Researcher: The target is an HTH hxlR-type domain-containing protein. The site is mostly helical, with neighboring strands and loops, and the binder is an antibody Fv.

Target: MKKTVTGCSVEEAMHLLGGRWRLLIVSYLVDGPQRFNELRRLMPGISQRMLTLDLRALEEAGLIKRTVYPTVPVKVEYSLTEDGSRLEKVVAVVKEFGLWLKDRDAQAADARDSSPELVI

Starting design: VH: EVQLVESGGGLVQPGGSLRLSCAASGFTISDYEINWVRQAPGKGLEWVGQILPIAEDSTTHYAESVKGRFTISRDDSKNSLYLQMNSLKTEDTAVYYCARLDPLSPPSQDYWGQGTTVTVSS VL: DIVMTQTPLSLSVTPGQPASISCKSSQSLLSYIGRIFFNWVLQKPGQSPQRLIYEASNRDSGVPDRFSGSGSGTDFTLKISRVEAEDVGVYYCMQNDDVWTFGQGTKLEIK

A model of the two together, with the target as the first chain:
Amino acid sequence: MKKTVTGCSVEEAMHLLGGRWRLLIVSYLVDGPQRFNELRRLMPGISQRMLTLDLRALEEAGLIKRTVYPTVPVKVEYSLTEDGSRLEKVVAVVKEFGLWLKDRDAQAADARDSSPELVI
Amino acid sequence: EVQLVESGGGLVQPGGSLRLSCAASGFTISDYEINWVRQAPGKGLEWVGQILPIAEDSTTHYAESVKGRFTISRDDSKNSLYLQMNSLKTEDTAVYYCARLDPLSPPSQDYWGQGTTVTVSS
Amino acid sequence: DIVMTQTPLSLSVTPGQPASISCKSSQSLLSYIGRIFFNWVLQKPGQSPQRLIYEASNRDSGVPDRFSGSGSGTDFTLKISRVEAEDVGVYYCMQNDDVWTFGQGTKLEIK
């Protein structure tokens, strides 16, 4: 089974973390354990099927864990593993870049809407 | 061996109530998504509702045609789930199936019960 | 709600001839990771439904290789290369991305 085309470490990371939701899921788990429906509410637009698949992929990679509490009814929570907590710095860097993008795009939109010389 | 067995069908008048059961064997029912599907006489398959596994907060969803009238519940001690049907209408007449469809595990398999018949008529 | 539209609703086929059934979804069933939330289900006369194809193109265990599925977005096709008498029944397309939705069904009969 081919895992990578280039052998690059960036490609290796993106095999696991690629897609719209996986790093976002991790970002919410940095702040503490979450239940399935809590994660779904935080991510409007993720389907039930996609959240299930992404959580399973992260769990199979050893980055998150599932904890079963013997309450009535039974409660299940997702949290980062020790390995998964390494992603906290990755999430922080991605967030910084995302903030830069939002600022750049807002400035570009303002420039298009503004005339340099509306009044003398 | 994985099996699903529906029961509890019967004849009921419009406005009445009926509870269907889906008994699971060979697996722990609370670990899987289970769906109810119905088929009116001479008609196609219609999704009715679902209950998600414990890992997904045991969340239930319903088709618009039954929302507010039907309720899905699960009894883990009996490894069974139930479809409580209230305010029944003649258009609810159908064979009702419970099904486990798991595209998430290879080899992929599906499991359906044999169905139980509900007849709603005056 | 995701709407599944199936054509034709009825087929009458001479044994040994090919058959083709189309299904269109109201939105893409292809996920960004390449998973496809589309299935074909067969109900033979007097039996419970049984899935034939999952993720658009993967045959379930025991399904003959004369059945093939294709599609990855909104347009899906089930083909039977040579129809046999045992293939009679009603074929449904079905999505399982968010809840389930079935197509109307295609009744396959032998001439």

Modeller: Structures here are computed rather than measured, as is every verdict on whether binding rises, falls or holds. Numbering is sequential along each chain. H: and L: mark the binder's heavy and light chains, and unprefixed residues are the target's.

Researcher: With the start as baseline, take H:D57E with L:F37L. H:Asp57 forms a salt bridge with Arg35 and hydrogen-bonds to Asn37's backbone, while L:Phe37 lies against Arg49, Met50 and Leu53.

Modeller: That is a large predicted loss, with no reliable pose. Glutamate may overshoot its partners, and leucine may cover the helix less fully than a ring.

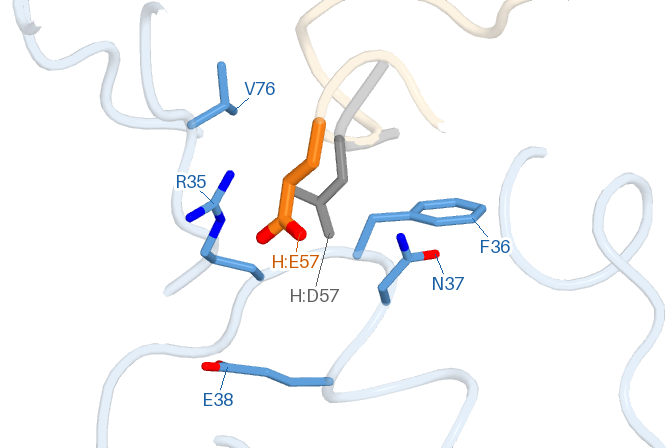
H:D57E overlaid on the baseline pose near Arg35 and Asn37, with the old side chain gray, the new one orange and target residues blue. Each close-up shows one of several predicted models, with close polar atoms joined by dashes; the description keeps to bonds found in a majority of the models.

Researcher: What about L:Y32F with L:R35Y? L:Tyr32 touches Gly19 and Arg20 in a target loop, and L:Arg35 touches Leu53.

Modeller: The calculation disfavors this variant. Its placement is uncertain, so contacts cannot say whether the missing hydroxyl or charge matters.

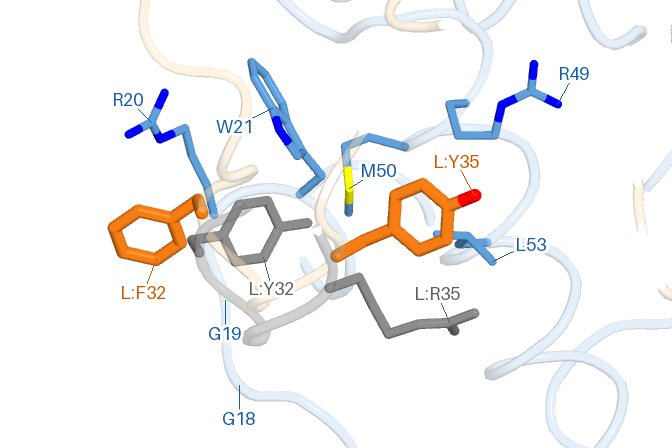
L:Y32F and L:R35Y overlaid on the baseline pose near Gly19, Arg20 and Leu53.

Researcher: And H:I54F with L:F37R? H:Ile54 meets Val74 and Val76, and L:Phe37 covers the helix around Met50.

Modeller: Predicted affinity decreases sharply, and no dependable pose emerges. Arginine may be repelled by Arg49, or phenylalanine may crowd the valines.

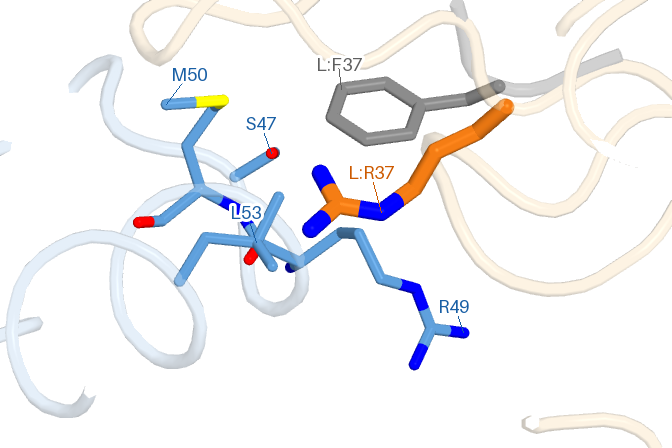
L:F37R overlaid on the baseline pose near Arg49, Met50 and Leu53.

Researcher: Consider H:A55S with L:I33M. In CDR-H2, H:Ala55 touches Arg66 and its backbone hydrogen-bonds to Tyr78. In CDR-L1, L:Ile33 rests on Met50.

Modeller: This variant is predicted to bind more tightly and becomes the baseline. Serine keeps the Tyr78 bond but leaves Arg66, while methionine keeps Met50 and adds Gly18 and Gly19. Its flexible chain plausibly suits the exposed glycine backbone, though either replacement could be responsible.

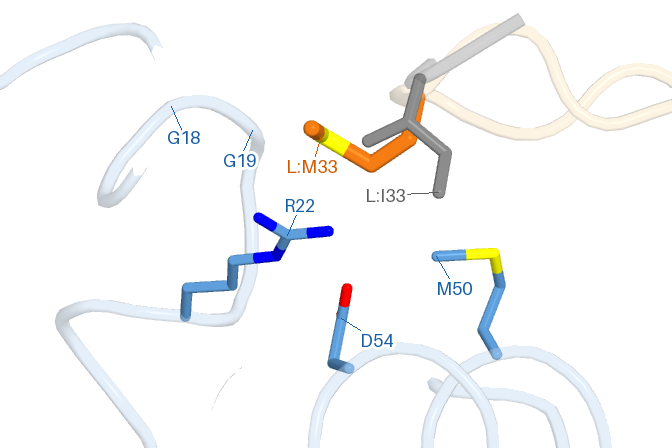
L:I33M beside Gly18, Gly19 and Met50.

Researcher: How about H:I54V with H:E56D? H:Ile54 now touches Val76. H:Glu56 lies against Phe36 and hydrogen-bonds to Gln48 and Thr52.

Modeller: The pair is strongly disfavored by the calculation, without a trustworthy pose. Each side chain keeps its chemistry but loses a carbon, so reach may be the problem.

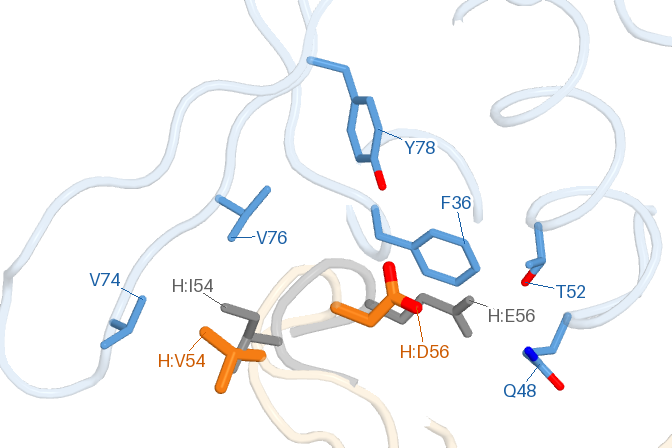
H:E56D and H:I54V overlaid on the baseline pose near Gln48, Thr52 and Val76.

Researcher: Take H:P103I with L:S31P. H:Pro103, in CDR-H3, contacts Arg49, and L:Ser31 contacts Met50.

Modeller: Predicted affinity increases, and both replacements join the baseline. Isoleucine still meets Arg49, while L:Pro31 makes no lasting contact. L:Tyr32 trades Arg20 for Asp54, L:Met33 leaves Gly18, and L:Phe37 leaves Met50. Proline may reshape CDR-L1, but its effect cannot be separated from isoleucine's.

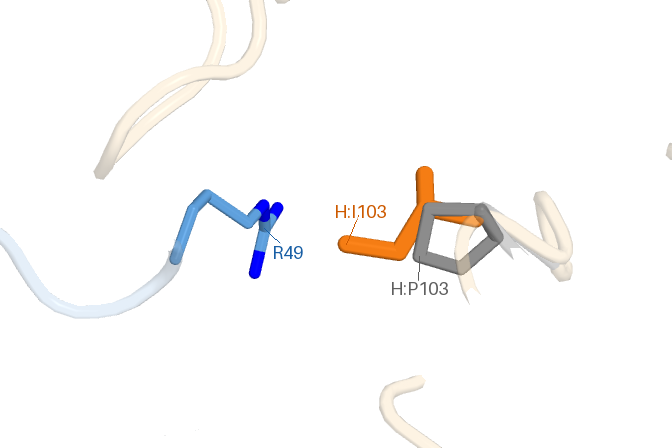
H:P103I beside Arg49.

Researcher: What happens with H:E33Q and L:D97Y? H:Glu33, in CDR-H1, forms a salt bridge with Arg49. L:Asp97, in CDR-L3, only grazes Ser47, Gln48 and Arg49.

Modeller: That variant is predicted to bind more weakly. Glutamine hydrogen-bonds to Arg49, and tyrosine reaches Met50. These probably do not repay the removal of two negative charges near an arginine.

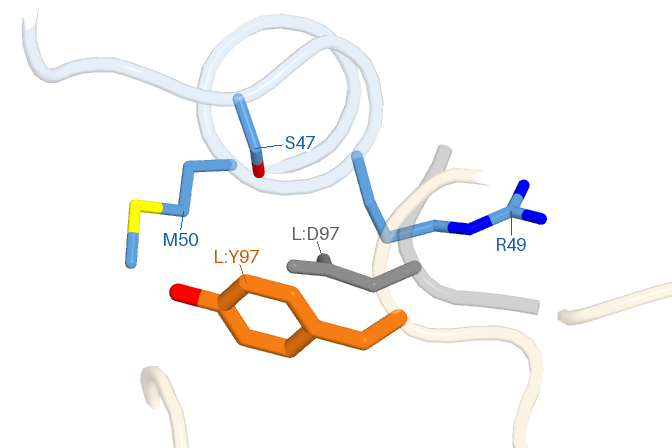
L:D97Y near Ser47, Arg49 and Met50.

Researcher: And H:T59S with L:D98Y? H:Thr59 hydrogen-bonds to Asn37, and L:Asp98 pairs its charge with Arg40.

Modeller: The result is a predicted loss. Serine preserves the Asn37 bond, whereas tyrosine exchanges the salt bridge for contact with Gln48. The broken charge pair seems the likelier cause.

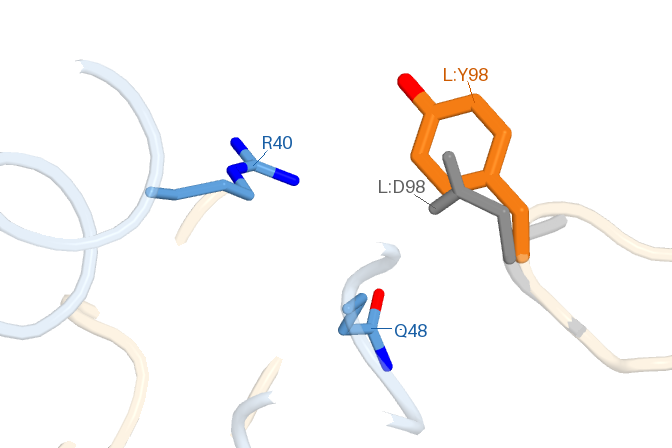
L:D98Y near Arg40 and Gln48.

Researcher: Consider H:S55L with H:S105Q. H:Ser55 bonds to Tyr78 through its backbone, while H:Ser105 has no consistent partner on the target.

Modeller: Predicted affinity decreases greatly. Leucine keeps that bond and adds Arg66 and Val76, H:Ile54 shifts from Val76 to Val74, and glutamine stays unengaged. Leucine may displace its neighbor, but the contacts do not clearly explain so large a drop.

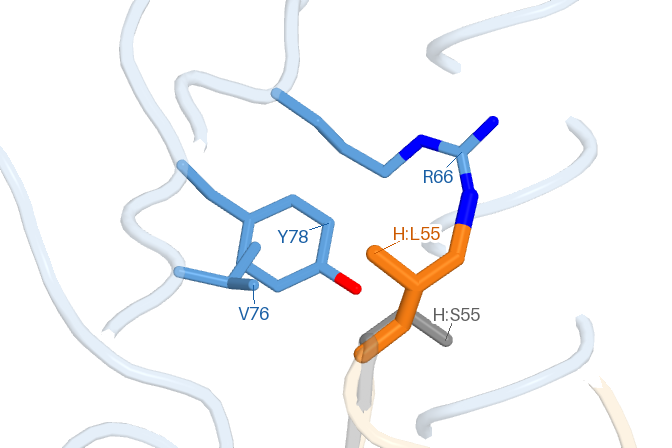
H:S55L beside Arg66, Val76 and Tyr78.

Researcher: What about H:E56P with L:Y32L? H:Glu56 touches Phe36 and hydrogen-bonds to Thr52. L:Tyr32 now sits among Trp21, Met50 and Leu53 and hydrogen-bonds to Asp54.

Modeller: The calculation heavily disfavors this variant and cannot place it reliably. Neither new side chain can hydrogen-bond, and proline may also distort CDR-H2.

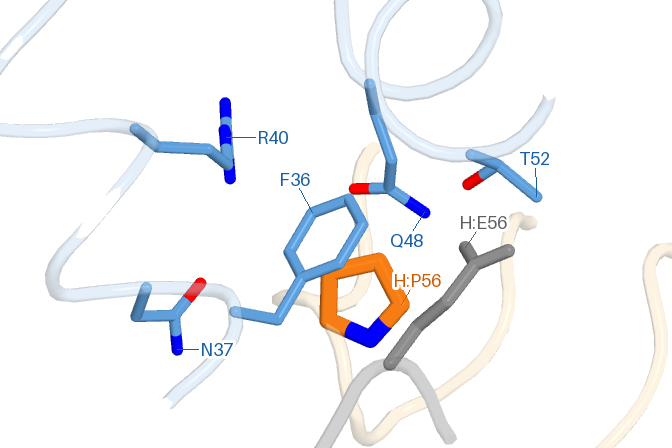
H:E56P overlaid on the baseline pose near Phe36, Gln48 and Thr52.

Researcher: Take L:F37D with L:D97Y. L:Phe37 covers Arg49 and Leu53, and L:Asp97 still skims Ser47 through Arg49.

Modeller: It is predicted to bind far more weakly. L:Asp37 gains a salt bridge with Arg49 but leaves Leu53, and tyrosine finds no stable contact. Arg49 also loses its bonds to H:Glu33 and L:Asn96, suggesting that a new charge pair can disrupt a better network.

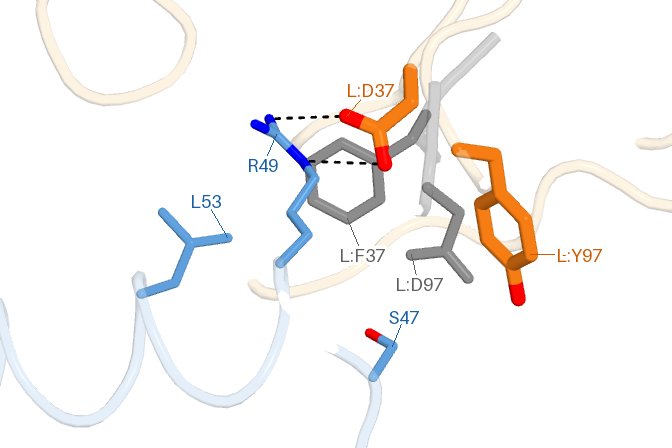
L:F37D and L:D97Y near Ser47, Arg49 and Leu53.

Researcher: And H:D57L with L:Y32H? H:Asp57 holds Arg35 and Asn37, while L:Tyr32 bonds to Asp54 amid nonpolar neighbors.

Modeller: A large predicted loss follows, with the pose unresolved. Leucine cannot form the salt bridge, and the smaller histidine may fill tyrosine's place poorly.

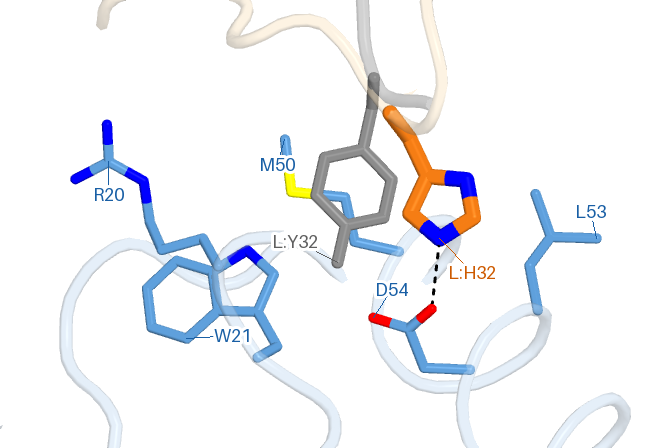
L:Y32H overlaid on the baseline pose near Trp21, Met50 and Asp54.

Researcher: How about H:L104P with L:N96P? H:Leu104 now only brushes Arg56, and L:Asn96's backbone hydrogen-bonds to Arg49.

Modeller: The calculation favors the pair, making it the baseline. L:Pro96 keeps the backbone bond and also rests against Arg49, while H:Pro104 has no persistent contact. H:Ile103 gains Arg56, L:Met33 regains Gly18, and L:Phe37 regains Met50. Either proline may hold its loop in a useful shape.

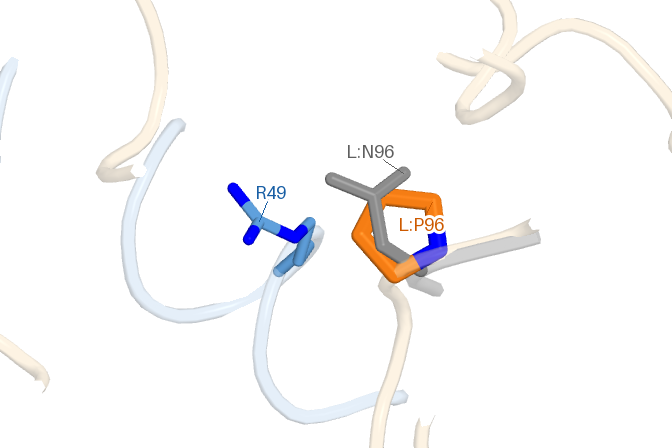
L:N96P beside Arg49.

Researcher: Consider H:L101R with L:P96S. Both existing residues hydrogen-bond to Arg49 through their backbones, and the proline also leans on it.

Modeller: Predicted affinity decreases, so the baseline stands. The new arginine brings positive charge against Arg49, which serine scarcely reaches. Some contacts appear elsewhere, but H:Glu56 loses its Gln48 bond and H:Ile103 leaves Thr52. Repulsion and a looser CDR-L3 are both plausible causes.

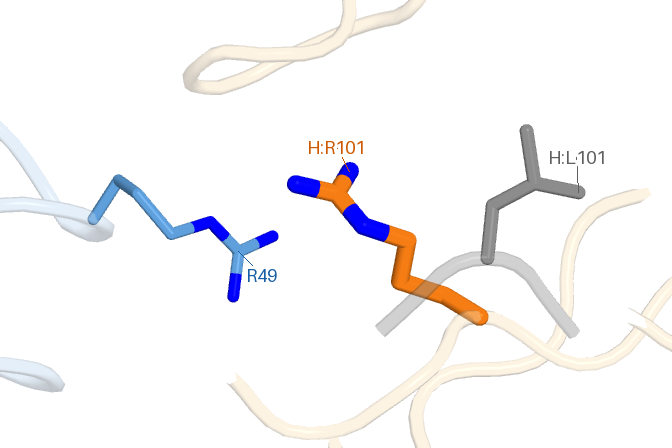
H:L101R beside Arg49.

Researcher: Which design ranks highest overall?

Modeller: The one carrying H:A55S, H:P103I, H:L104P, L:S31P, L:I33M and L:N96P. It is predicted to bind far more tightly than the start, with a confidently modelled interface.

Final design: VH: EVQLVESGGGLVQPGGSLRLSCAASGFTISDYEINWVRQAPGKGLEWVGQILPISEDSTTHYAESVKGRFTISRDDSKNSLYLQMNSLKTEDTAVYYCARLDIPSPPSQDYWGQGTTVTVSS VL: DIVMTQTPLSLSVTPGQPASISCKSSQSLLPYMGRIFFNWVLQKPGQSPQRLIYEASNRDSGVPDRFSGSGSGTDFTLKISRVEAEDVGVYYCMQPDDVWTFGQGTKLEIK

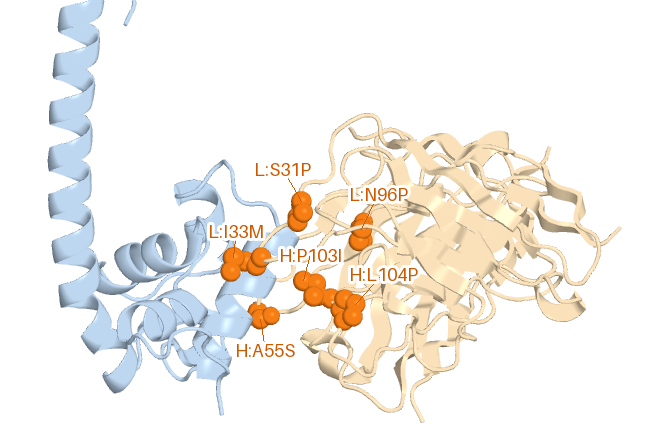
The final complex, with the target pale blue, the binder pale orange and side chains that differ from the start as orange spheres.

Researcher: What does this target want from a binder?

Modeller: The replacements come in pairs, so preferences at single positions are inferred. Around Arg49, Met50 and Leu53, the predictions favor nonpolar cover from L:Phe37, H:Ile103 and L:Pro96, with backbone hydrogen bonds to Arg49 from H:Leu101 and L:Pro96. Alongside, they favor an aromatic hydrogen-bond donor, L:Tyr32, facing Asp54, and flexible L:Met33 over the glycine loop.

They also favor acids of suitable length: H:Asp57 at Arg35, L:Asp98 at Arg40, and H:Glu56 at Gln48 and Thr52. Keeping H:Glu33 and L:Asp97 acidic is favored too, although the H:Glu33 salt bridge is not among the final contacts. Near Val76 and Tyr78, they prefer H:Ile54 beside a small neighbor such as H:Ser55.

The predictions argue against added positive charge near Arg49, bulk in place of H:Ser55, removing the L:Phe37 ring, and resizing or neutralizing those acids, even when the replacement makes a new contact.